Design review of an antibody Fv against an AsnC family regulator

The target is an AsnC family transcriptional regulator from unclassified Candidatus Bathyarchaeota, possibly one domain of it: MDKAVYILVNVKPGKEDEILQEILNVESVIEAWRIYGAYDVLIKIKNEGEDTLWKAIEEIRHIQDIESTLTLYPISGFEKKS

The starting Fv is: VH: QVQLQESGPGLVAPSQSLSITCTVSGFSLSRYKVNWVRQPPGKGLEWLGMIRLFGDTYYNSALKSRLSISKDNSKSQVFLKMNSLHTDDTARYYCARVKASVMDYWGQGTTLTVSS VL: DIVLTQSPASLSASVGETVTITCRASGNIDDYLAWYQQKQGKSPQLLVYYASRLADGVPSRFSGSGSGTQYSLKINSLQPEDFGSYYCQHSYTNPWTFGGGTKLEIK

Structure prediction before any mutation:
């Protein structure tokens, strides 16, 4: 199982909540959050292979009123269970 | 399974109004946008308008003054209304589901004839 | 409004031939370009989206390409079921628009 991939997204002001609902339609999306900072939304997507990953990234990029995306591929790290 | 089905009056006189209903199943109107598209006999496809998840609407620039799109999420219905009908409005009218920026499912369409 | 100019308006070809249909946009549409197939008497069906991605169930003899303002649909080794009309459509800005269509007929 490959590591999850993260996407940071900027959206048209005022469309954040609506676009969050459209992101839920993307099959590979595990979770999505409105965030503060340089970007408006953080998306976590599962990585089940290169073609499936590309489909998800392309679909997110083509949601209307998304202005920019930045895809983050984890290199190494850990998840601490509580 | 995703389905869309249009229903309308079939025949309407000039200057009157059109109301067509798109009934959807297999998806929620709170999660997907819907487009309306028409096709005059023997001619190409013409985009009429869109309703977004939260109810915002966009219209064909040439038809905007005559068009109104609305929906009832609880009934799974999208409505197209067009006023001041002209014989040039004779066409097959379709609704289509929009996922992101793509119309992935279409209804079978319903024919409107505008004739005296 | 962005205008899509589709070429040719009609085309005759034989089974087994390869054809190319073009779609030119009056402004950049940044791969927000879809191709729809419409067989006579039927609803349009999504064929290609995001300029080059095939919809599910579409045979690999279809391919889309292009960027910016210039796009094309190529059909390799035409089959009898491929005859009909083809429309490009952009979704870059509102309003959305269709190309004028290409009618593909049996020679």

The site spans two helical stretches of the target and an adjoining loop. One stretch, from Lys15 to Asn25, presents acidic Asp17, Glu18 and Glu22. The other carries Lys55, Glu58, Glu59, Arg61 and His62 and leads into the loop of Ile63, Gln64 and Asp65.

Binder residues are marked VH or VL, and unmarked residues belong to the target. Numbering is sequential along each chain. All structures and binding outcomes here are computed, not measured.

Round 1 applies VH Y32V/R52K/Y58V to the starting design and is predicted to be highly detrimental to binding. In the starting complex, VH Arg52 forms salt bridges with Glu18, Glu22 and Asp65, VH Tyr32 rests against Asn25, and VH Tyr58 grazes Lys15. The variant cannot be placed reliably, so its contacts are unknown. Lysine may span the acids less well than arginine's broad guanidinium group, but the loss of two aromatic rings could also matter.

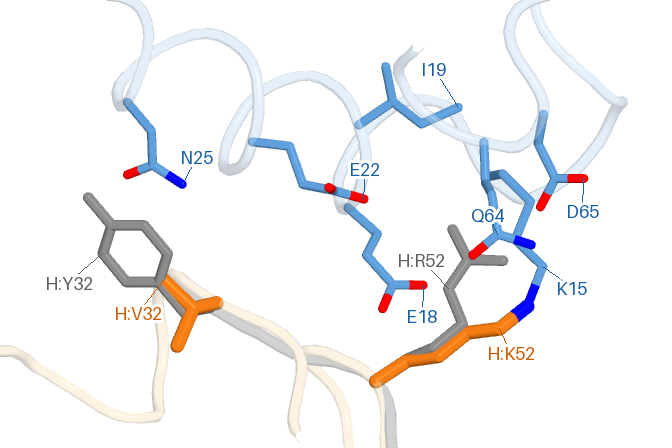
VH R52K and VH Y32V are overlaid on the earlier pose near Glu18, Glu22, Asn25 and Asp65, with old side chains gray, new ones orange and target residues blue. The close-ups each come from a single predicted structure, whose polar contacts are dashed; the text follows the consensus of the predictions, so the two can differ.

With VH R31N/F54S, in round 2, the binder is expected to grip the target less well. VH Arg31 hydrogen-bonds to Asn25 and the Leu24 backbone, whereas the shorter asparagine bonds to Gln21. VH Phe54 lies across Asp17, Glu18 and Gln21, where serine offers just a hydrogen bond to Glu18. The smaller side chains probably cover too little of this helix.

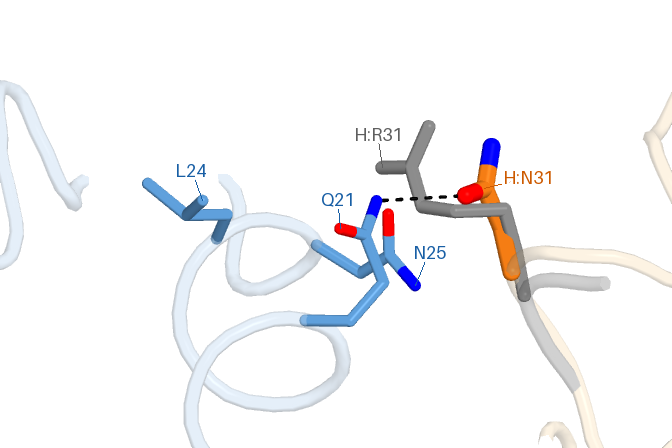
VH R31N is shown with Gln21, Leu24 and Asn25.

Carrying VH R52H/Y58F/S101N, the modelled complex of round 3 appears far less stable than the running best. No trustworthy pose emerges. VH Tyr58 and VH Ser101 only brush Lys15 and His62 beforehand, so suspicion falls on trading VH Arg52 for a shorter, mostly neutral histidine amid acidic residues.

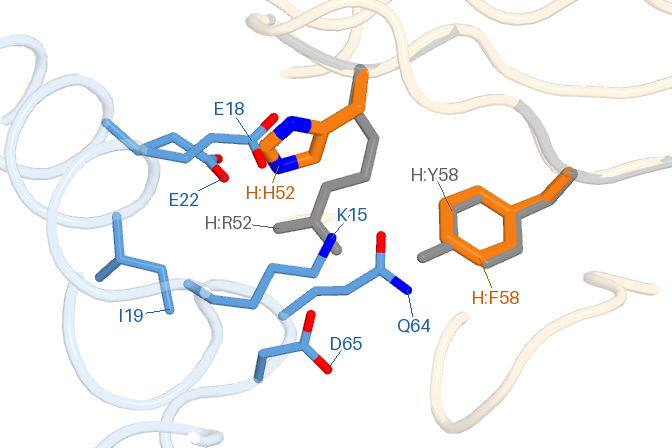
VH R52H and VH Y58F are overlaid on the earlier pose near Lys15, Glu18, Glu22 and Asp65.

In round 4, the prediction for VH Y32F/VL R53F is affinity-enhancing. VL Arg53 pairs with Asp51 and Glu58 but sits close to the like charge of Lys55. Phenylalanine gives up those salt bridges and lies against Trp54, Lys55 and Glu58, plausibly relieving repulsion while burying nonpolar surface. VH Phe32 keeps the contact with Asn25, and the VL Asp31 backbone gains a hydrogen bond to His62. The contacts point toward the VL mutation, although neither is tested alone. Both are carried forward.

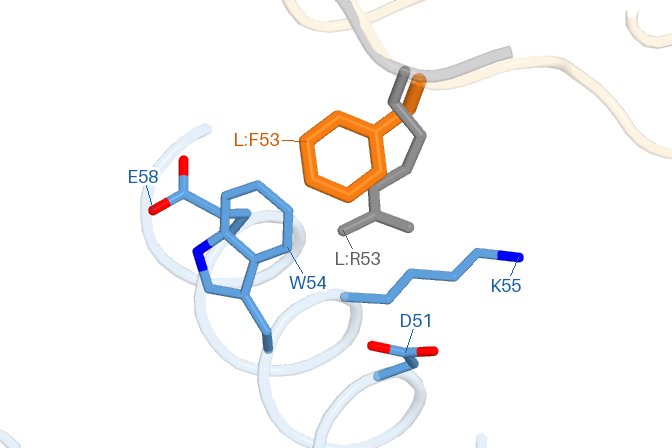
VL R53F is shown with Asp51, Trp54, Lys55 and Glu58.

Applied in round 5, VH R52N/L53S is predicted to harm binding. VH Asn52 hydrogen-bonds to Glu18 but cannot reproduce the arginine's salt bridges. VH Leu53 nestles against Glu18, Gln21 and Glu22, while serine scarcely reaches Gln21. VH Lys33 picks up a salt bridge to Glu18, apparently too little compensation.

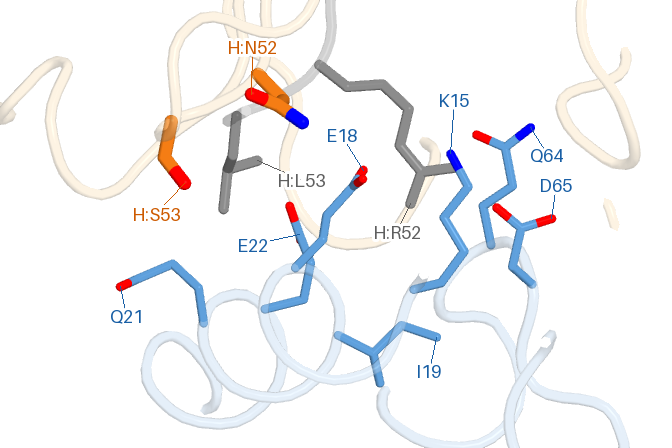
VH R52N and VH L53S are shown with Glu18, Gln21, Glu22 and Asp65.

With VL D30Q/F53Y/T93R, round 6 gives a weaker predicted grip. VL Asp30 loses its salt bridge to Arg61 on becoming glutamine, and VL Tyr53 keeps Lys55 and Glu58 but no longer packs against Trp54. Either loss could be responsible. VL position 93 makes no lasting contact before or after.

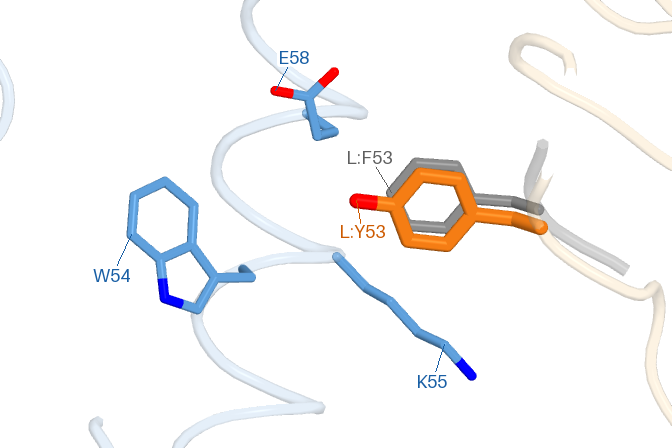
VL F53Y is shown with Trp54, Lys55 and Glu58.

Carrying VH F32L/VL Y50F, the round 7 complex is computed to be less stable than the running best. VH Leu32 still meets Asn25, and VL Phe50 still covers Glu58, Glu59 and His62, so the direct contacts do not explain the decline. Elsewhere, VH Lys99 loses its salt bridge to Glu59 and VH Ala100 leaves Ile63, suggesting an indirect effect on CDR-H3.

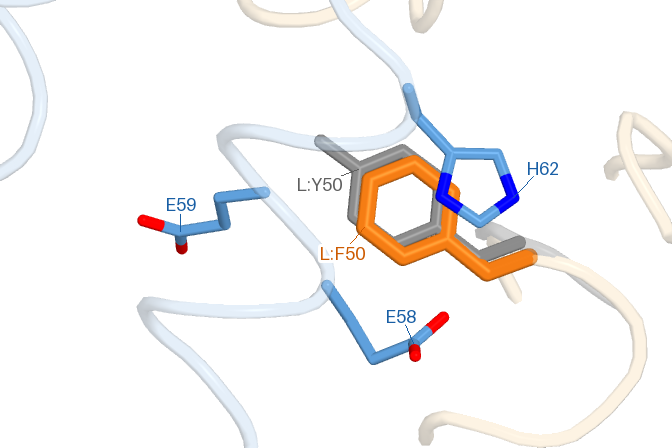
VL Y50F is shown with Glu58, Glu59 and His62.

The prediction for VH K99R/VL Y32F, in round 8, is affinity-neutral. VH Arg99 preserves the lysine's salt bridge to Glu59 and hydrogen bond to the Asn25 backbone, though not its packing there. VL Phe32 stays against His62 but lacks the hydroxyl that bonds to the Arg61 backbone. These conservative mutations seem tolerated together, and neither is kept.

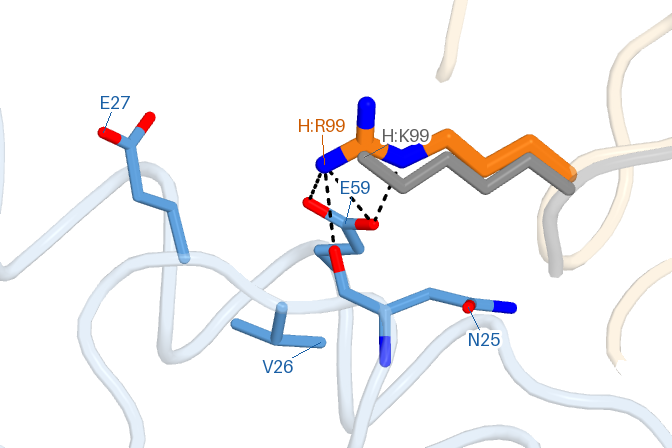
VH K99R is shown with Asn25, Val26, Glu27 and Glu59.

Applied in round 9, VH R52H/VL F53W/VL W96S is predicted to be severely detrimental. VH His52 keeps a hydrogen bond and packing with Glu18, but the salt bridges disappear. VL Trp53 touches the same residues as the phenylalanine, and VL position 96 has no persistent target contact in either design. Lost charge is a likely cause, though removing VL Trp96 could also disturb the pairing of VH and VL.

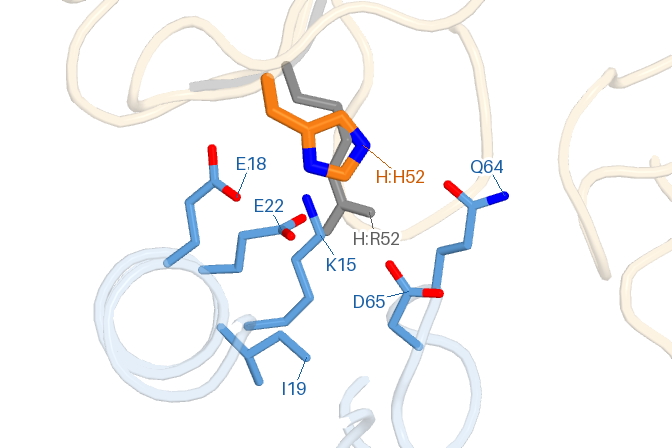
VH R52H is shown with Lys15, Glu18, Glu22 and Asp65.

With VH K33R/VH D56E/VL Y92D, in round 10, the binder is predicted to grip the target better. VH Arg33 retains the lysine's salt bridge to Glu22 and adds hydrogen bonds to the side chain and backbone of Gln64. VH Glu56 still pairs with Lys15, without the aspartate's close approach to acidic Glu18. VL Asp92 just reaches Gln64, where the tyrosine makes no regular contact. Added hydrogen bonding and reduced repulsion may outweigh the salt bridges lost between VH Arg52 and Glu22 and between VH Lys99 and Glu59. All three mutations enter the running best.

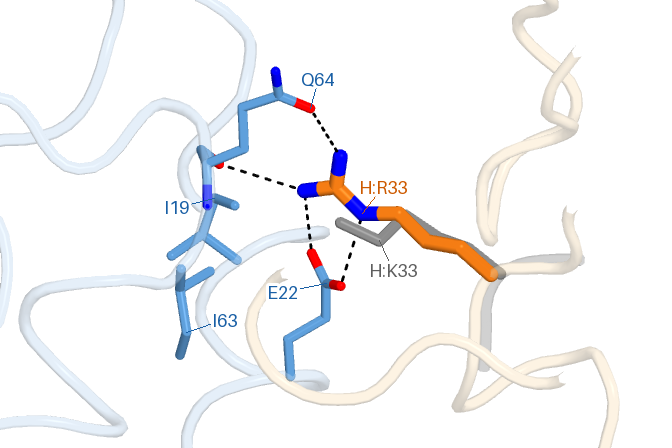
VH K33R is shown with Ile19, Glu22, Ile63 and Gln64.

Carrying VH R33A/F54Y, the modelled complex of round 11 appears much less stable than the running best. Alanine cannot make the bonds of VH Arg33 to Glu22 and Gln64, and tyrosine adds a hydroxyl to the ring lying against Asp17 and Glu18. The variant has no dependable pose, however, so the cause remains uncertain.

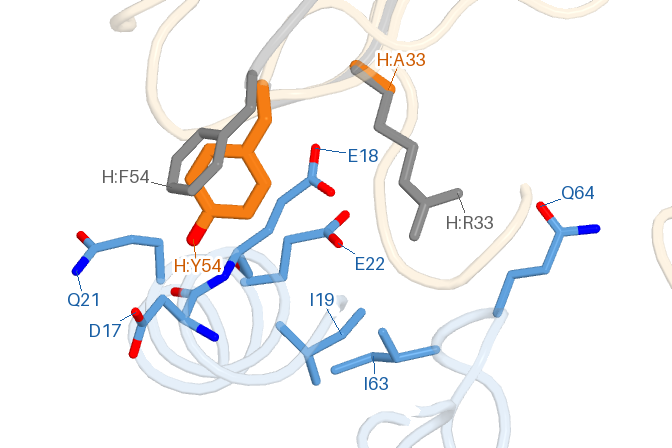
VH F54Y and VH R33A are overlaid on the earlier pose near Asp17, Glu18, Glu22 and Gln64.

For VH R33K/VH R52E/VL N94S, in round 12, the prediction is strongly affinity-reducing. VH Glu52 gains a salt bridge to Lys15 but puts negative charge beside Glu18 and Asp65, the arginine's former partners, and probably repels them. VH Lys33 holds Glu22 without bonding to Gln64, and VL Ser94 loses a faint contact with that same glutamine.

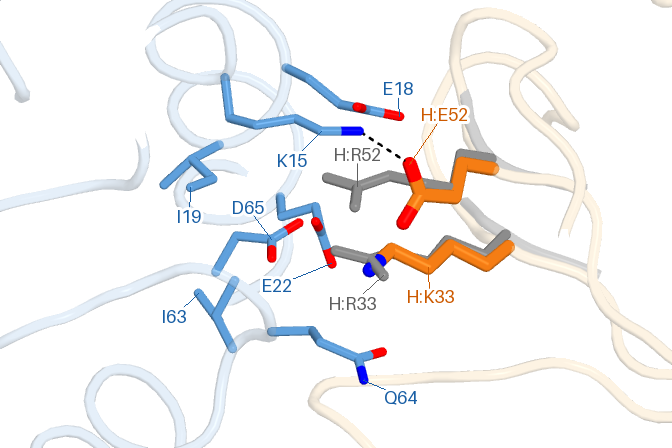
VH R52E and VH R33K are shown with Lys15, Glu18, Glu22, Gln64 and Asp65.

Applied in round 13, VL Y49N/D56A is predicted to weaken binding. VL Asp56 forms a salt bridge with Lys55, and the framework residue VL Tyr49 lightly touches the same lysine. Neither replacement maintains contact. The lost charge pair is the simplest explanation, although the tyrosine may also support the neighboring loop.

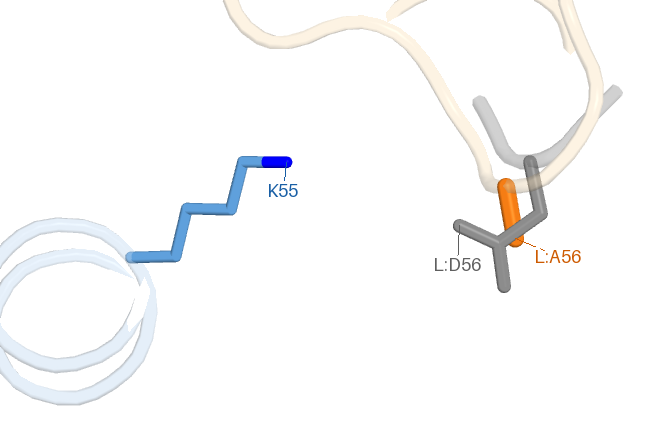
VL D56A is shown with Lys55.

With VH R33A/VH F54Y/VL D30K, in round 14, the expected grip is about the same as that of the running best. VH Ala33 releases Glu22 and Gln64, but VH Arg52 takes up both while giving up its salt bridge to Glu18, which may compensate. VH Tyr54 matches the phenylalanine's contacts. Only VL D30K separates this variant from round 11, yet both aspartate and lysine there merely skim His62, so their contacts do not explain the gap. The running best is unchanged.

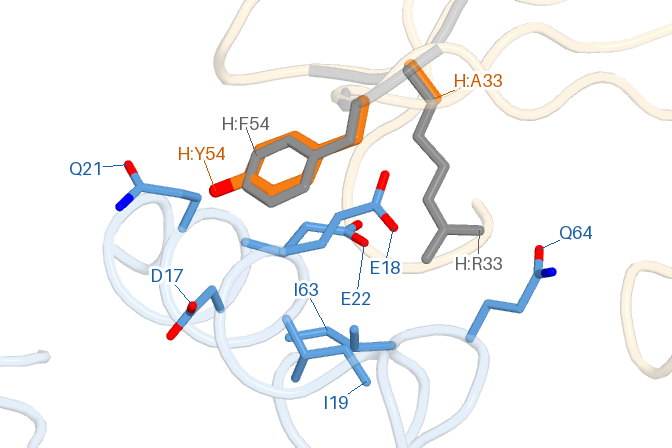
VH F54Y and VH R33A are shown with Asp17, Glu18, Glu22 and Gln64.

Carrying VH A100S/VL D30N/VL F53R, the round 15 complex is predicted to be far less stable than the running best. Its pose is too uncertain to read. The mutations remove the VL Phe53 ring from Trp54, Lys55 and Glu58 and may restore the repulsion with Lys55. They also add a hydroxyl where VH Ala100 meets Glu59 and neutralize VL Asp30 near His62, so blame cannot be assigned to one.

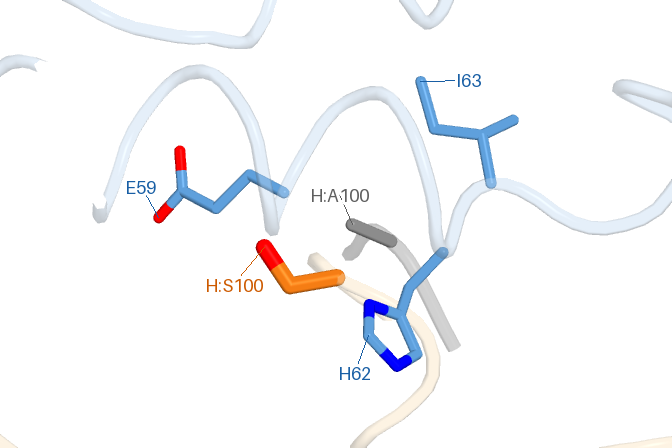
VH A100S is overlaid on the earlier pose near Glu59, His62 and Ile63.

In round 16, the computed verdict on VH R52K/VH L53V/VL D56R is sharply affinity-reducing. VH Lys52 still pairs with Glu18 and Asp65 but stops packing against Lys15. The shorter VH Val53 keeps Glu18 and loses Glu22, and VL Arg56 forfeits the salt bridge to Lys55. Losses on both helices probably add up, even with the charge at VH position 52 preserved.

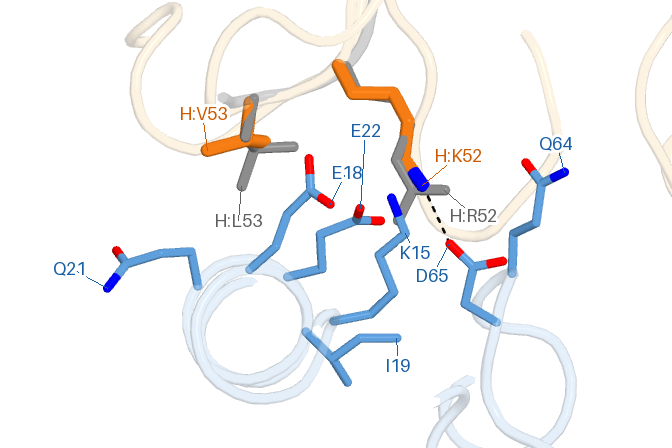
VH R52K and VH L53V are shown with Lys15, Glu18, Glu22 and Asp65.

Applied in round 17, VH R33A/VL D30K is predicted to be neutral for binding. VH Ala33 again lets go of Glu22 and Gln64, and VH Arg52 again engages both, this time keeping its salt bridge to Glu18. VL Lys30 only brushes Arg61 and His62. Comparison with round 14 suggests that VH F54Y matters little in this background. Neither mutation is carried forward.

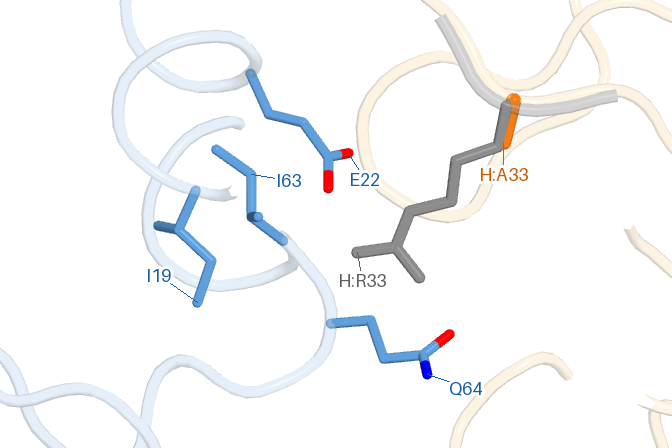
VH R33A is shown with Ile19, Glu22, Ile63 and Gln64.

With VH L53R/VL Y50V/VL N94G, in round 18, the binder is predicted to grip far worse. No credible placement is found. Arginine may fit poorly where VH Leu53 lies against Glu18 and Glu22, despite its complementary charge, and valine is unlikely to cover Glu58, Glu59 and His62 as VL Tyr50 does. VL Asn94 hardly contacts Gln64, though glycine could loosen its loop.

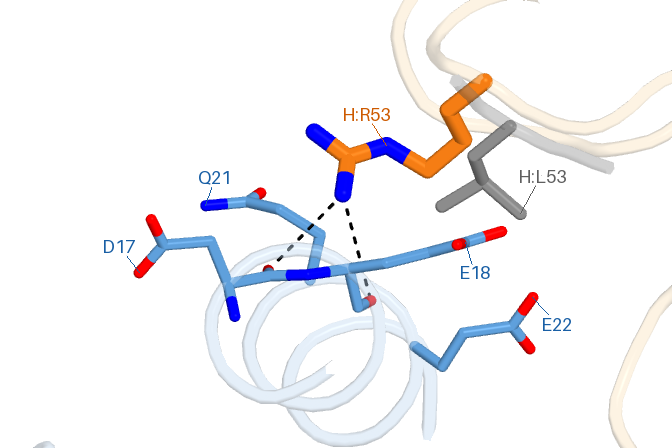
VH L53R is overlaid on the earlier pose near Asp17, Glu18, Gln21 and Glu22.

The overall best is the round 10 design, combining VH Y32F/K33R/D56E with VL R53F/Y92D. Its interface is confidently modelled, and it is predicted to bind far better than the start: VH: QVQLQESGPGLVAPSQSLSITCTVSGFSLSRFRVNWVRQPPGKGLEWLGMIRLFGETYYNSALKSRLSISKDNSKSQVFLKMNSLHTDDTARYYCARVKASVMDYWGQGTTLTVSS VL: DIVLTQSPASLSASVGETVTITCRASGNIDDYLAWYQQKQGKSPQLLVYYASFLADGVPSRFSGSGSGTQYSLKINSLQPEDFGSYYCQHSDTNPWTFGGGTKLEIK

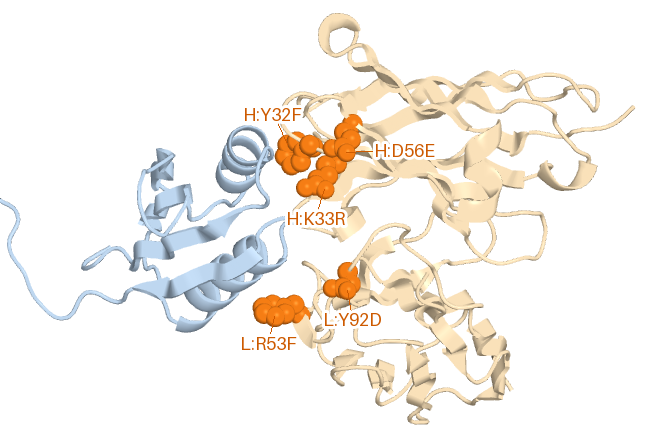
The whole final complex is shown with the target pale blue, the binder pale orange and side chains that differ from the start as orange spheres.

On the first helix and nearby Asp65, the predictions favor positive charge supported by packing. VH Arg52, facing Glu18 and Asp65, is the clearest preference: every variant replacing it fares worse, although each carries other mutations too. VH Arg33 suits Glu22 and Gln64, but alanine is tolerated alongside VL D30K, apparently because VH Arg52 fills in. Around these, the favored design has VH Leu53 and an aromatic VH residue 54 against the helix, VH Glu56 paired with Lys15, and VH Arg31, VH Phe32 and a basic VH residue 99 around Asn25.

On the second helix, the predictions favor aromatic coverage, with VL Phe53 over Trp54, Lys55 and Glu58, VL Tyr50 over Glu58, Glu59 and His62, and a ring at VL position 32 against His62. Acidic VL Asp56 complements Lys55. With the caution that all mutations are tested in groups, the predictions argue against neutral or acidic residues at VH position 52, positive charge near Lys55, and smaller side chains in place of VH Leu53, VH Phe54 or VL Tyr50.